Design review of an antibody Fv against a Streptosporangium proteinase inhibitor

The starting design is an antibody Fv set against an SSI family serine proteinase inhibitor from Streptosporangium, or possibly one domain of it.

Target sequence: MIPPWGPTVGGPYIKRLTLTVSRPGGVRTVWLGCGPTSGTHPRGEEACALLIRAQGDPARVGPLSWAACPQRYDPVAASATGTWNGRPIRYQRTFSNQCELRAETGVIFSF

Starting design: VH: QVQLQESGPGLVAPSQSLSITCTVSGFSLTDNIVNWVRQPPGKGLEWLGMIAYNGAAFYNSALKSRLSISKDNSKSQVFLKMNSLHTDDTARYYCARRQLHALDYWGQGTTLTVSS VL: DIVLTQSPASLSASVGETVTITCRASGNIGYRLAWYQQKQGKSPQLLVYYSWKLADGVPSRFSGSGSGTQYSLKINSLQPDDFGSYYCQHHENPVWTFGGGTKLEIK

Predicted starting complex, target first:
């Protein structure tokens, strides 16, 4: 019930995010702790590896492969909120489809 | 091996219509999106529109009333039509393939001159 | 709607110099920025995508950087083949936006 994402919440070594994906079928939410990996993400180790390299910002992952995505408009909204080494994280982006979400963020939002 | 090639009429009178064909090879239009971009002489690039693999087309809002983009997947061709031409439509017209949020392959372009 | 403002509009430099071209977006574009090179009389060619990733075959003396609303293309050790025009570009489905261009001329 607590909004944990104030300007500087959490300790200087804490890496914890709440991840949300919104599709036409509904909203899915997981939490993910990294270093060590914890939480409800089904591929937490892989997601943490990407986030550690991206310094907690899913936008810094960037395209993992240069692959064509079929351009269906089937929108997916993704968000990440939390703290990463004392720094607040706020990420929100709508993608045209699941392929583009996967191409730009890897498995971070694969739940 | 990916190629795009534009072909068009070269010279057209004002108030007439333009039809340009982009022929592609090395990739399928059922899995890829093609964009149209033009460049007036000595000026910058202007996005005109795109066609999605399902045939839905999207246009530059300033030109939307005059543009139509369609394709024939089996012929590997994308078509640009523009009505009510003015001399300001004089430009080199390109088709280009989308990859994610960039255009990775461009055709050589075809020049359209709108002149009496 | 996102507007991209490139600067400078033109630039003269000598072979061997390092130059930086900038692109400012009217709002946060989240690294969705590409850079193109266009040599005189030729089609544009993709140099950089996603702000910092080099396209295949692009020499490592090109680099892109930036975040949020401020992006840059840096060219180290200019070669004679590098002069021409440079464009930044943003895409947010379905809209594609180009910057106004930067003309790079050899001194």
């Amino acid at each position: 019930m607590i909004p944990p994402w104030g300007p500087t919440v959490g300790g200087p070594y804490i890496k914890r995010l709440t991840l949300t994906v919104s599709r036409p079928g509904g909203v899915r939410t997981v939490w993910l702790g990294c270093g060590p990996t914890s939480g409800t993400h089904p591929r937490g180790e892989e997601a943490c590896a990407l986030l550690i390299r991206a310094q907690g910002d899913p936008a810094r992952v960037g395209p993992l492969s240069w692959a064509a995505c079929p351009q269906r408009y089937d929108p997916v909204a993704a968000s990440a909120t939390g703290t990463w080494n004392g720094r607040p994280i706020r990420y929100q982006r709508t993608f045209s489809n699941q392929c583009e979400l996967r191409a730009e963020t890897g498995v971070i939002f694969s739940f | 091996q990916v190629q795009l090639q534009e072909s068009g009429p070269g010279l057209v009178a004002p108030s007439q219509s333009l039809s340009i064909t982009c022929t592609v090879s090395g990739f399928s239009l059922t899995d890829n999106i093609v964009n149209w971009v033009r460049q007036p002489p000595g000026k910058g690039l202007e996005w005109l529109g795109m066609i999605a693999y399902n045939g839905a087309a999207f246009y530059n809002s300033a030109l939307k009333s005059r543009l139509s983009i369609s394709k024939d997947n089996s012929k590997s061709q994308v078509f640009l039509k523009m009505n009510s031409l003015h001399t300001d439509d004089t430009a080199r017209y390109y088709c280009a393939r989308r990859q994610l949020h960039a255009l990775d392959y461009w055709g050589q372009g075809t020049t359209l001159t709108v002149s009496s | 709607d996102i507007v991209l403002t490139q600067s400078p509009a033109s630039l003269s430099a000598s072979v061997g110099e390092t130059v930086t071209i900038t692109c400012r977006a009217s709002g946060n574009i989240g690294y969705r920025l590409a850079w193109y090179q266009q040599k005189q009389g030729k089609s544009p060619q993709l140099l950089v995508y996603y702000s910092w990733k080099l396209a295949d075959g692009v020499p490592s003396r090109f680099s892109g950087s930036g975040s949020g609303t401020q992006y840059s293309l840096k060219i180290n050790s200019l070669q004679p083949d590098d002069f021409g025009s440079y464009y930044c570009q943003h895409h947010e489905n379905p809209v594609w936006t180009f910057g106004g261009g930067t003309k790079l001329e050899i001194k």

All structures and binding effects here are computed estimates that only experiments could confirm. Numbering is sequential along each chain. Binder residues are marked heavy or light, and unmarked residues belong to the target.

The light chain covers the target from helical Ala59 and Arg60 to the loop at Gly62 and Pro63, and also reaches the strand residue Arg93. Both chains surround Trp66. Heavy CDR-H1 and CDR-H2 meet the loop at Gln71 and Arg72, while CDR-H3 makes polar contacts with helical Glu100 and Glu104. Each trial is compared with the baseline, the best design so far.

Trial 1. Heavy Ile33Ser/heavy Asn54Ile/light Lys53Arg ranks far lower. In the baseline, heavy Ile33 rests against Gln71, heavy Asn54 has no steady partner, and light Lys53 in CDR-L2 hydrogen-bonds to the Pro63 backbone. Serine offers less nonpolar surface than isoleucine, but the variant cannot be placed reliably, so the cause is unclear.

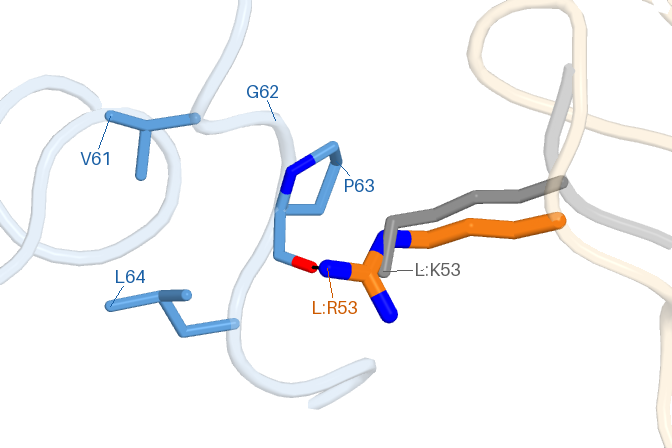
Light Lys53Arg beside target Val61 to Leu64, with the old side chain gray, the new one orange and the target's residues blue. Throughout, dashed lines are the polar contacts of just the one model drawn; the text counts only contacts that most of the models share.

Trial 2. Heavy Ala102Ser/light Tyr31Phe/light Glu92Asp also ranks much lower, with no dependable binding mode. Heavy Ala102 and light Glu92 only graze the target, whereas light Tyr31 in CDR-L1 lies against Ala59 and Arg60 and hydrogen-bonds to the latter. Losing its hydroxyl is a plausible cost.

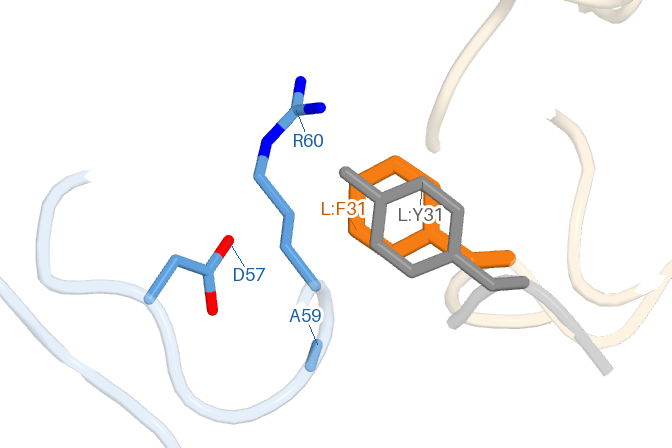
Light Tyr31Phe with target Asp57, Ala59 and Arg60.

Trial 3. Heavy Tyr53Trp/light Tyr50Phe falls far down the ranking. Both tyrosines hydrogen-bond to target backbone, heavy Tyr53 from CDR-H2 to Arg72 and light Tyr50 from CDR-L2 to Ala59. The replacements are aromatic but lack hydroxyls, which may be why no convincing pose emerges.

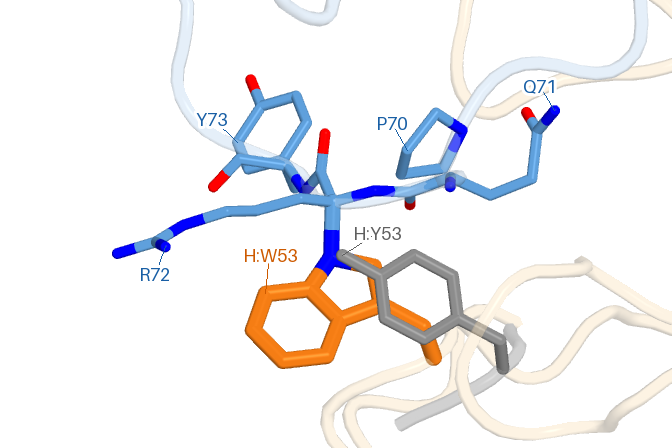
Heavy Tyr53Trp beside target Pro70 to Tyr73.

Trial 4. Heavy Leu100Phe/heavy His101Leu/light Tyr50Trp ranks far below the baseline. Larger rings replace heavy Leu100, which contacts Pro63 and Trp66, and light Tyr50, which covers Gly62 and Pro63. Leucine also cannot reproduce the hydrogen bond from heavy His101 to Glu104. Crowding or lost polarity could be responsible, though the pose is too uncertain to tell.

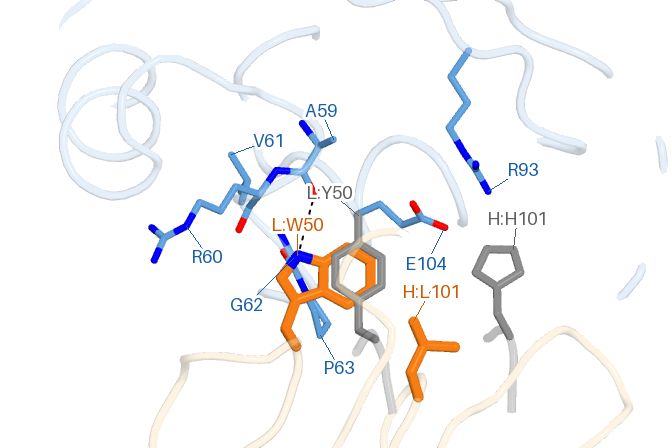
Light Tyr50Trp and heavy His101Leu with target Ala59 to Pro63, Arg93 and Glu104.

Trial 5. With heavy Tyr53Gly/light Lys53Met, the design ranks much lower and finds no reliable placement. Glycine removes the ring lying along Gln71 and Arg72 and supplies nothing instead. Methionine at light 53 keeps a long chain but lacks the donor that bonds to the Pro63 backbone. Either loss could matter.

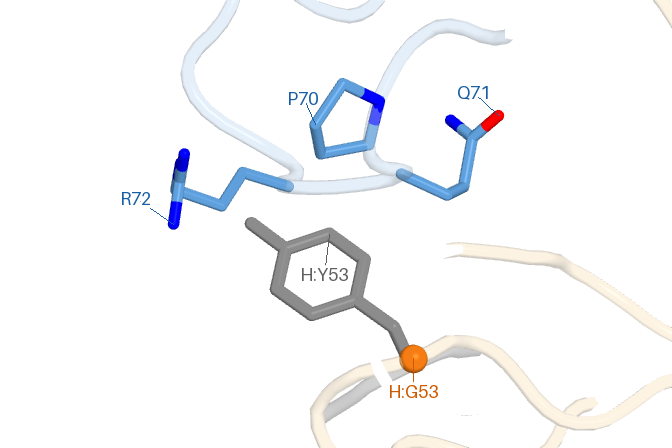
Heavy Tyr53Gly, laid onto the earlier design's pose, with target Pro70, Gln71 and Arg72.

Trial 6. Heavy Gln99Glu/heavy Asp104Glu/light Arg32Thr ranks far lower. Both CDR-H3 positions border Trp66, while light Arg32 forms a salt bridge with Glu104 despite lying close to the like-charged Arg93. The swaps remove that bridge and make the binder more negative near an acidic helix, a possible reason the complex is left unresolved.

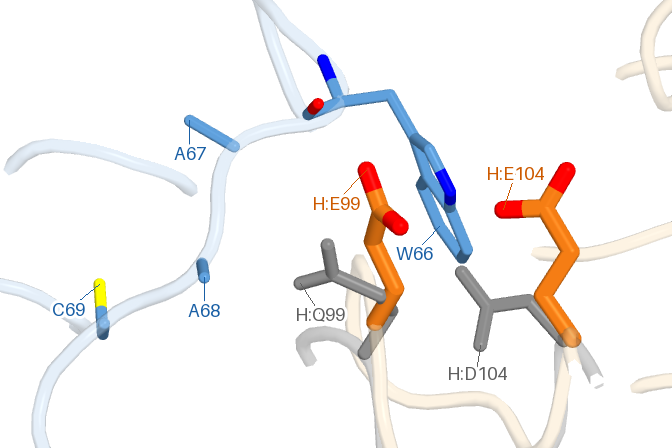
Heavy Gln99Glu/heavy Asp104Glu, laid onto the earlier design's pose, with target Trp66 to Cys69.

Trial 7. Light Arg32Tyr/light Tyr50Ala drops far below the baseline, again without a trustworthy pose. Tyrosine at light 32 removes the like-charge pairing with Arg93, but also the salt bridge to Glu104. Alanine at light 50 can neither cover Gly62 and Pro63 as a ring does nor bond to Ala59.

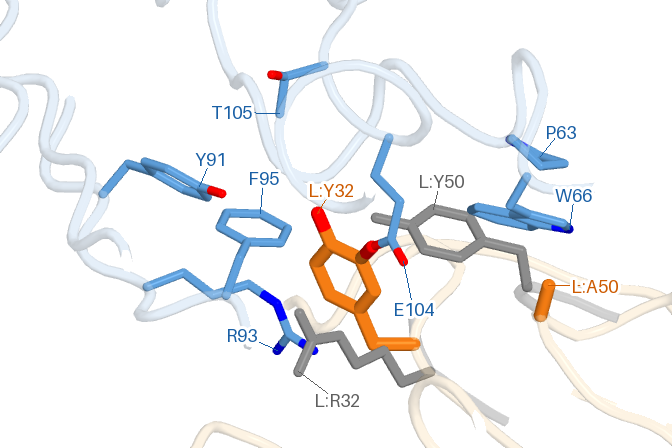
Light Arg32Tyr/light Tyr50Ala with target residues including Pro63, Arg93 and Glu104.

Trial 8. Heavy Arg98Lys/light Tyr50Ser ranks much lower. Lysine retains the charge that pairs with Glu100 from CDR-H3. Serine retains a hydroxyl, but with far less reach toward the Ala59 backbone. The light swap is the likelier culprit, though the variant's contacts cannot be determined.

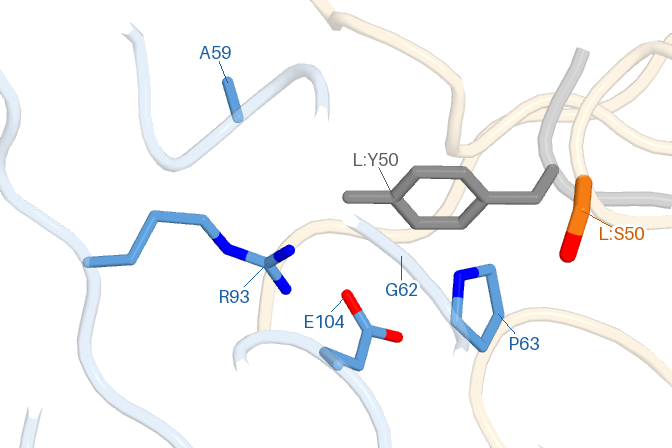
Light Tyr50Ser with target Ala59, Gly62, Pro63, Arg93 and Glu104.

Trial 9. Heavy Asn32Tyr/heavy Arg98Lys/light Lys53Arg ranks about level with the baseline. Heavy Tyr32 gives CDR-H1 a new contact with Ala68. Heavy Lys98 keeps the Glu100 salt bridge and adds a hydrogen bond to Gln71, while light Arg53 bonds to the backbone of Val61 and Pro63. Both basic swaps are tolerated here, but the extra contacts bring no net gain and the starting design stays.

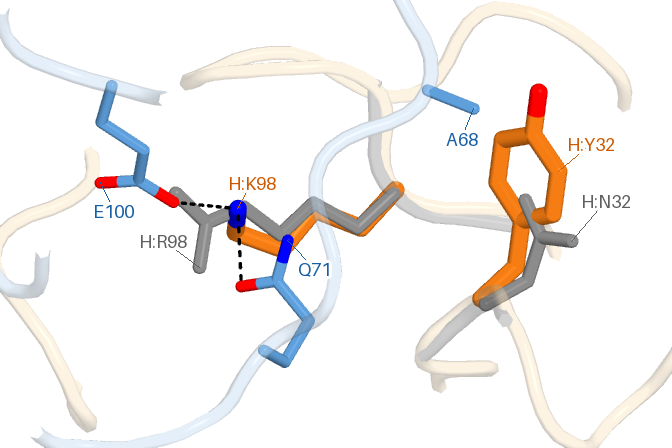
Heavy Arg98Lys/heavy Asn32Tyr with target Ala68, Gln71 and Glu100.

Trial 10. Heavy Tyr53Asp/heavy Arg98Lys/light Lys53Arg ranks higher and becomes the baseline. The pose shifts: heavy Asp53 lies against Arg72 and hydrogen-bonds to the Tyr73 backbone, and heavy Ile33, Ala52 and Phe58 gather around Tyr73. Heavy Lys98 engages Gln71 and Glu100, and light Arg53 moves against Trp66. Trial 9 shares both basic swaps, so aspartate probably drives the gain, although that trial also changes heavy 32. A short acid beside an arginine may let CDR-H2 settle onto Tyr73.

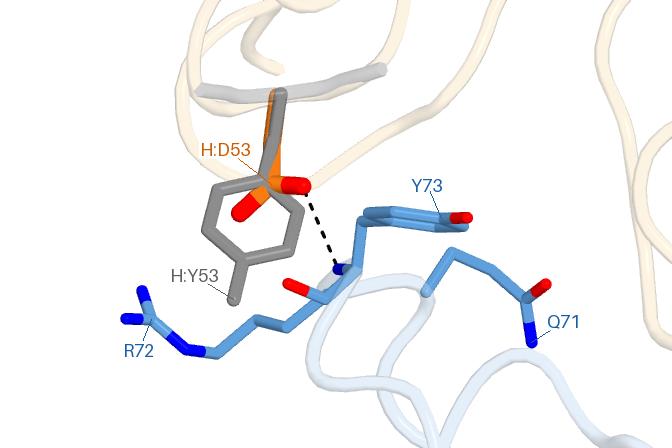
Heavy Tyr53Asp with target Gln71, Arg72 and Tyr73, the old binder laid onto the new pose.

Trial 11. Light Asn28Phe/light Tyr50Leu/light Arg53Leu ranks lower. Light Phe28 reaches Ala59 and Arg60, and both leucines contact Trp66, but light 50 gives up Pro63 and Glu104. In CDR-L3, light Glu92 and Asn93 lose hydrogen bonds to the Thr94 backbone and Tyr73. The added nonpolar surface apparently does not repay these losses.

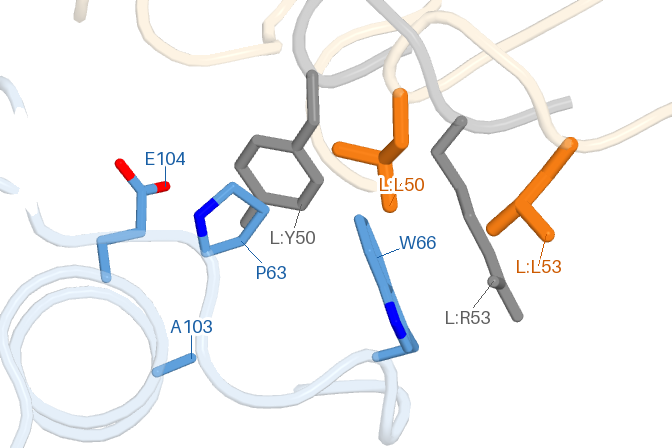
Light Tyr50Leu/light Arg53Leu with target Pro63, Trp66, Ala103 and Glu104.

Trial 12. Heavy Asp53Tyr/light His90Asp/light Asn93Lys ranks far lower. The restored heavy Tyr53 still bonds to the Tyr73 backbone, but heavy Ile33 and Ala52 leave that residue. Light Lys93 touches Tyr73 without asparagine's hydrogen bond or its contacts with Phe95 and Ser96. Light 90 has no steady target contact in either form. A looser hold around Tyr73 may explain the drop, though an effect within the Fv is also possible.

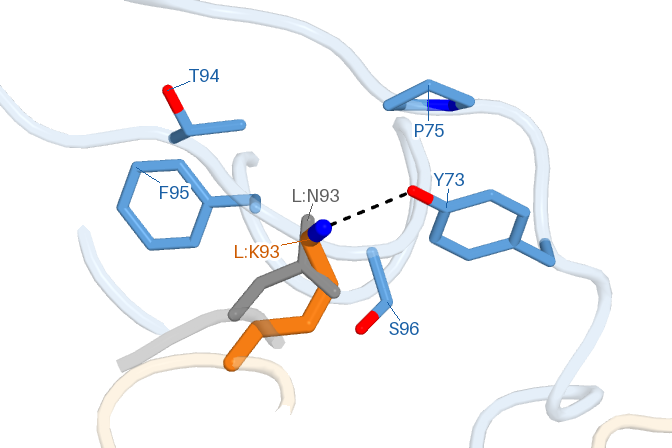
Light Asn93Lys with target Tyr73, Pro75 and Thr94 to Ser96.

Trial 13. Heavy Asn54Leu/heavy Gln99Val/heavy Leu100Ile places lower in the ranking. Heavy 54 and 99 make little contact before or after. Heavy Ile100 meets Trp66 and Glu100 instead of Cys69, and its backbone no longer hydrogen-bonds to Gln71. Adjacent beta-branched residues may constrain CDR-H3 unfavorably.

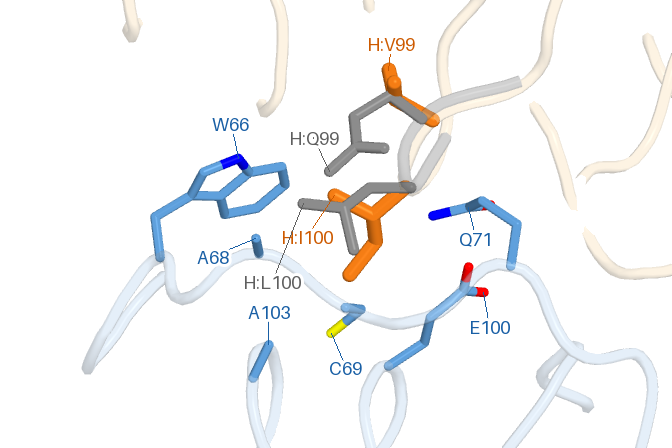
Heavy Leu100Ile/heavy Gln99Val with target residues including Trp66, Cys69, Gln71 and Glu100.

Trial 14. Heavy Asn32Tyr/heavy Ile33Ser leaves the ranking essentially unchanged and is not kept. The pose shifts, with heavy Tyr32 against Ala68 and heavy Ser33 against Gln71 rather than Tyr73. Heavy Asp31 loses its salt bridge to Arg72 and heavy Asp53 its bond to Tyr73. New contacts with Gln71 and Trp66 seem to compensate, so heavy Ile33 is not indispensable.

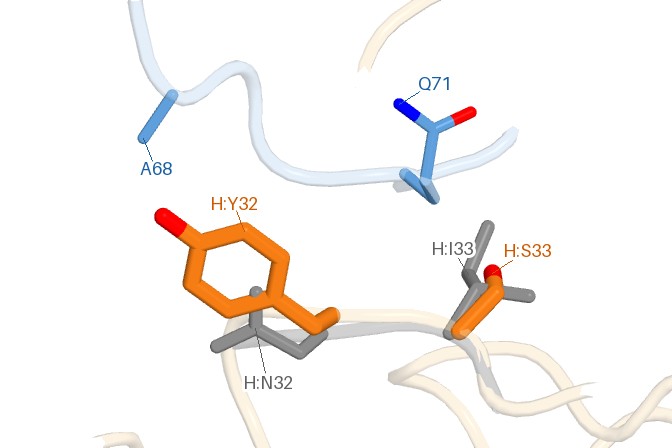
Heavy Ile33Ser/heavy Asn32Tyr with target Ala68 and Gln71, the old binder laid onto the new pose.

Trial 15. Light Gly30Asp/light Ala55Leu/light Asn93Val ranks higher, and all three swaps carry forward. Light Asp30 turns a marginal CDR-L1 contact into a salt bridge with Arg93. Light Leu55 reaches Trp66, where alanine makes no steady contact. Light Val93 gives up the hydrogen bond to Tyr73 but stays against Tyr73, Phe95 and Ser96. Each swap suits its neighbors chemically, but their contributions cannot be separated.

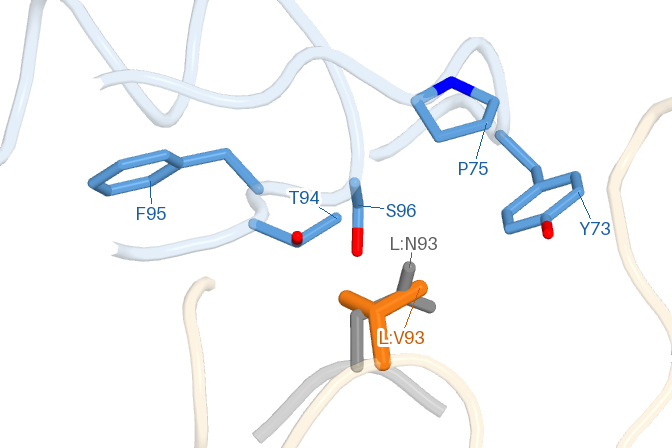
Light Asn93Val with target Tyr73, Pro75 and Thr94 to Ser96.

Trial 16. Heavy Asn54Ser/heavy Phe58Leu/heavy Leu100Asn ranks below the baseline. Heavy Ser54 loses a faint contact with Tyr73, which heavy Leu58 still touches. Heavy Asn100 adds a hydrogen bond to Gln71 but leaves Pro63, while heavy Asp104 and light Leu46 lose Trp66. Nonpolar cover here may be worth more than the added bond.

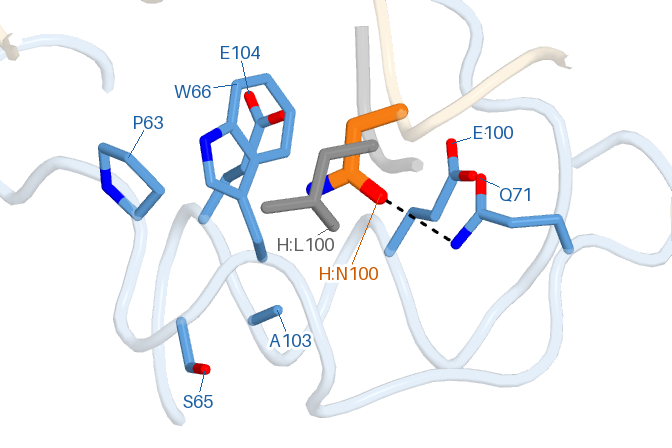
Heavy Leu100Asn with target residues including Pro63, Trp66, Gln71 and Glu100.

Trial 17. Heavy Asp104Leu/light Pro94Glu ranks higher and is adopted as the baseline. Heavy 104 still contacts Trp66, now with a nonpolar side chain that should suit the indole better than a carboxylate. In CDR-L3, light Glu94 lies against Tyr73 and hydrogen-bonds to it, where proline has no steady contact. Either or both may outweigh the loss of the contacts that heavy Lys98 and light Val93 make with Ser96.

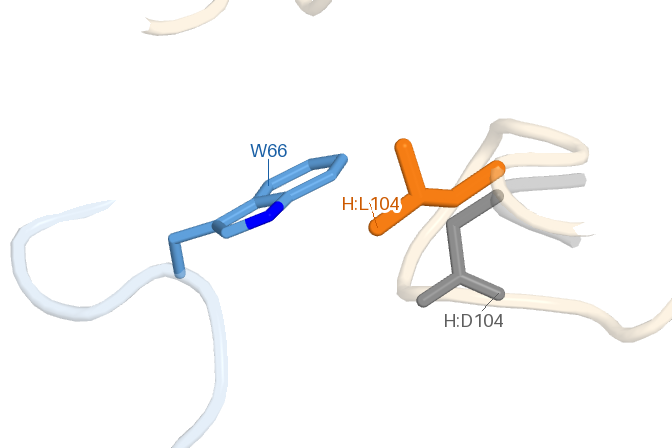
Heavy Asp104Leu beside target Trp66.

Trial 18. Heavy Asn54Ser/heavy Phe58Tyr/light Ile29Met ranks lower. Heavy Ser54 again loses touch with Tyr73, heavy Tyr58 keeps its contact there, and light Met29 brushes Arg93 as isoleucine does. Light Val93 slips off Phe95, but such small changes do not clearly explain the result.

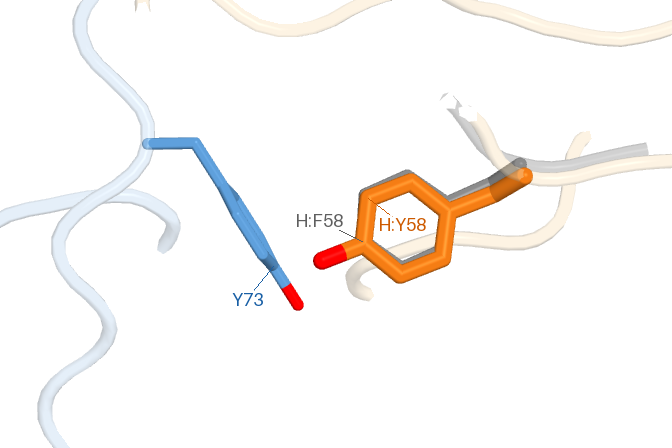
Heavy Phe58Tyr beside target Tyr73.

The best design is that of trial 17, which ranks far higher than the start and has a confidently predicted interface. It carries heavy Tyr53Asp/Arg98Lys/Asp104Leu and light Gly30Asp/Lys53Arg/Ala55Leu/Asn93Val/Pro94Glu.

Final design: VH: QVQLQESGPGLVAPSQSLSITCTVSGFSLTDNIVNWVRQPPGKGLEWLGMIADNGAAFYNSALKSRLSISKDNSKSQVFLKMNSLHTDDTARYYCARKQLHALLYWGQGTTLTVSS VL: DIVLTQSPASLSASVGETVTITCRASGNIDYRLAWYQQKQGKSPQLLVYYSWRLLDGVPSRFSGSGSGTQYSLKINSLQPDDFGSYYCQHHEVEVWTFGGGTKLEIK

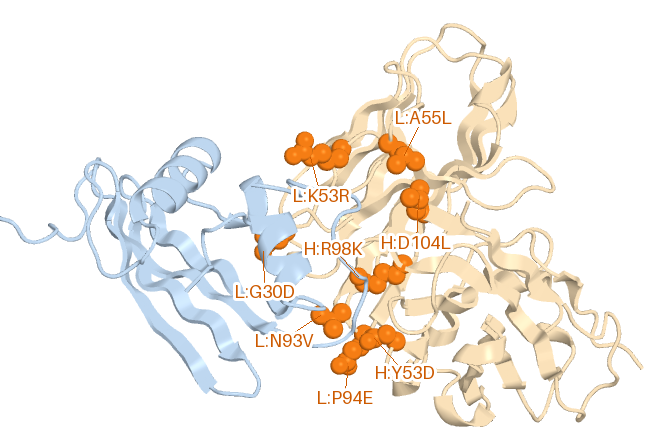
The whole final complex, with the target pale blue, the binder pale orange and side chains that differ from the start as orange spheres.

The predictions favor enclosing two target aromatics. Trp66 suits mostly nonpolar neighbors, including leucines at heavy 100 and 104 and light 46 and 55, along with light Tyr49. Tyr73 suits hydrophobic contact from heavy Ile33, Ala52 and Phe58 and light Val93, with hydrogen bonds from the acids at heavy 53 and light 94.

Around these, the predictions favor complementary charge: heavy Asp31 for Arg72, light Asp30 and Glu92 for Arg93, heavy Lys98 for Glu100, and light Arg32 for Glu104, which also bonds to heavy His101. The stretch from Ala59 to Pro63 suits tyrosines at light 31 and 50, which offer both a ring and a hydroxyl, and a basic donor at light 53.

The predictions argue against returning a large ring to heavy 53, placing lysine at light 93, or replacing light Tyr50, light Arg32, heavy Leu100 or even the lightly engaged heavy Asn54. Every such variant ranks lower, though each carries other swaps too, so these cautions apply most firmly to the combinations tried.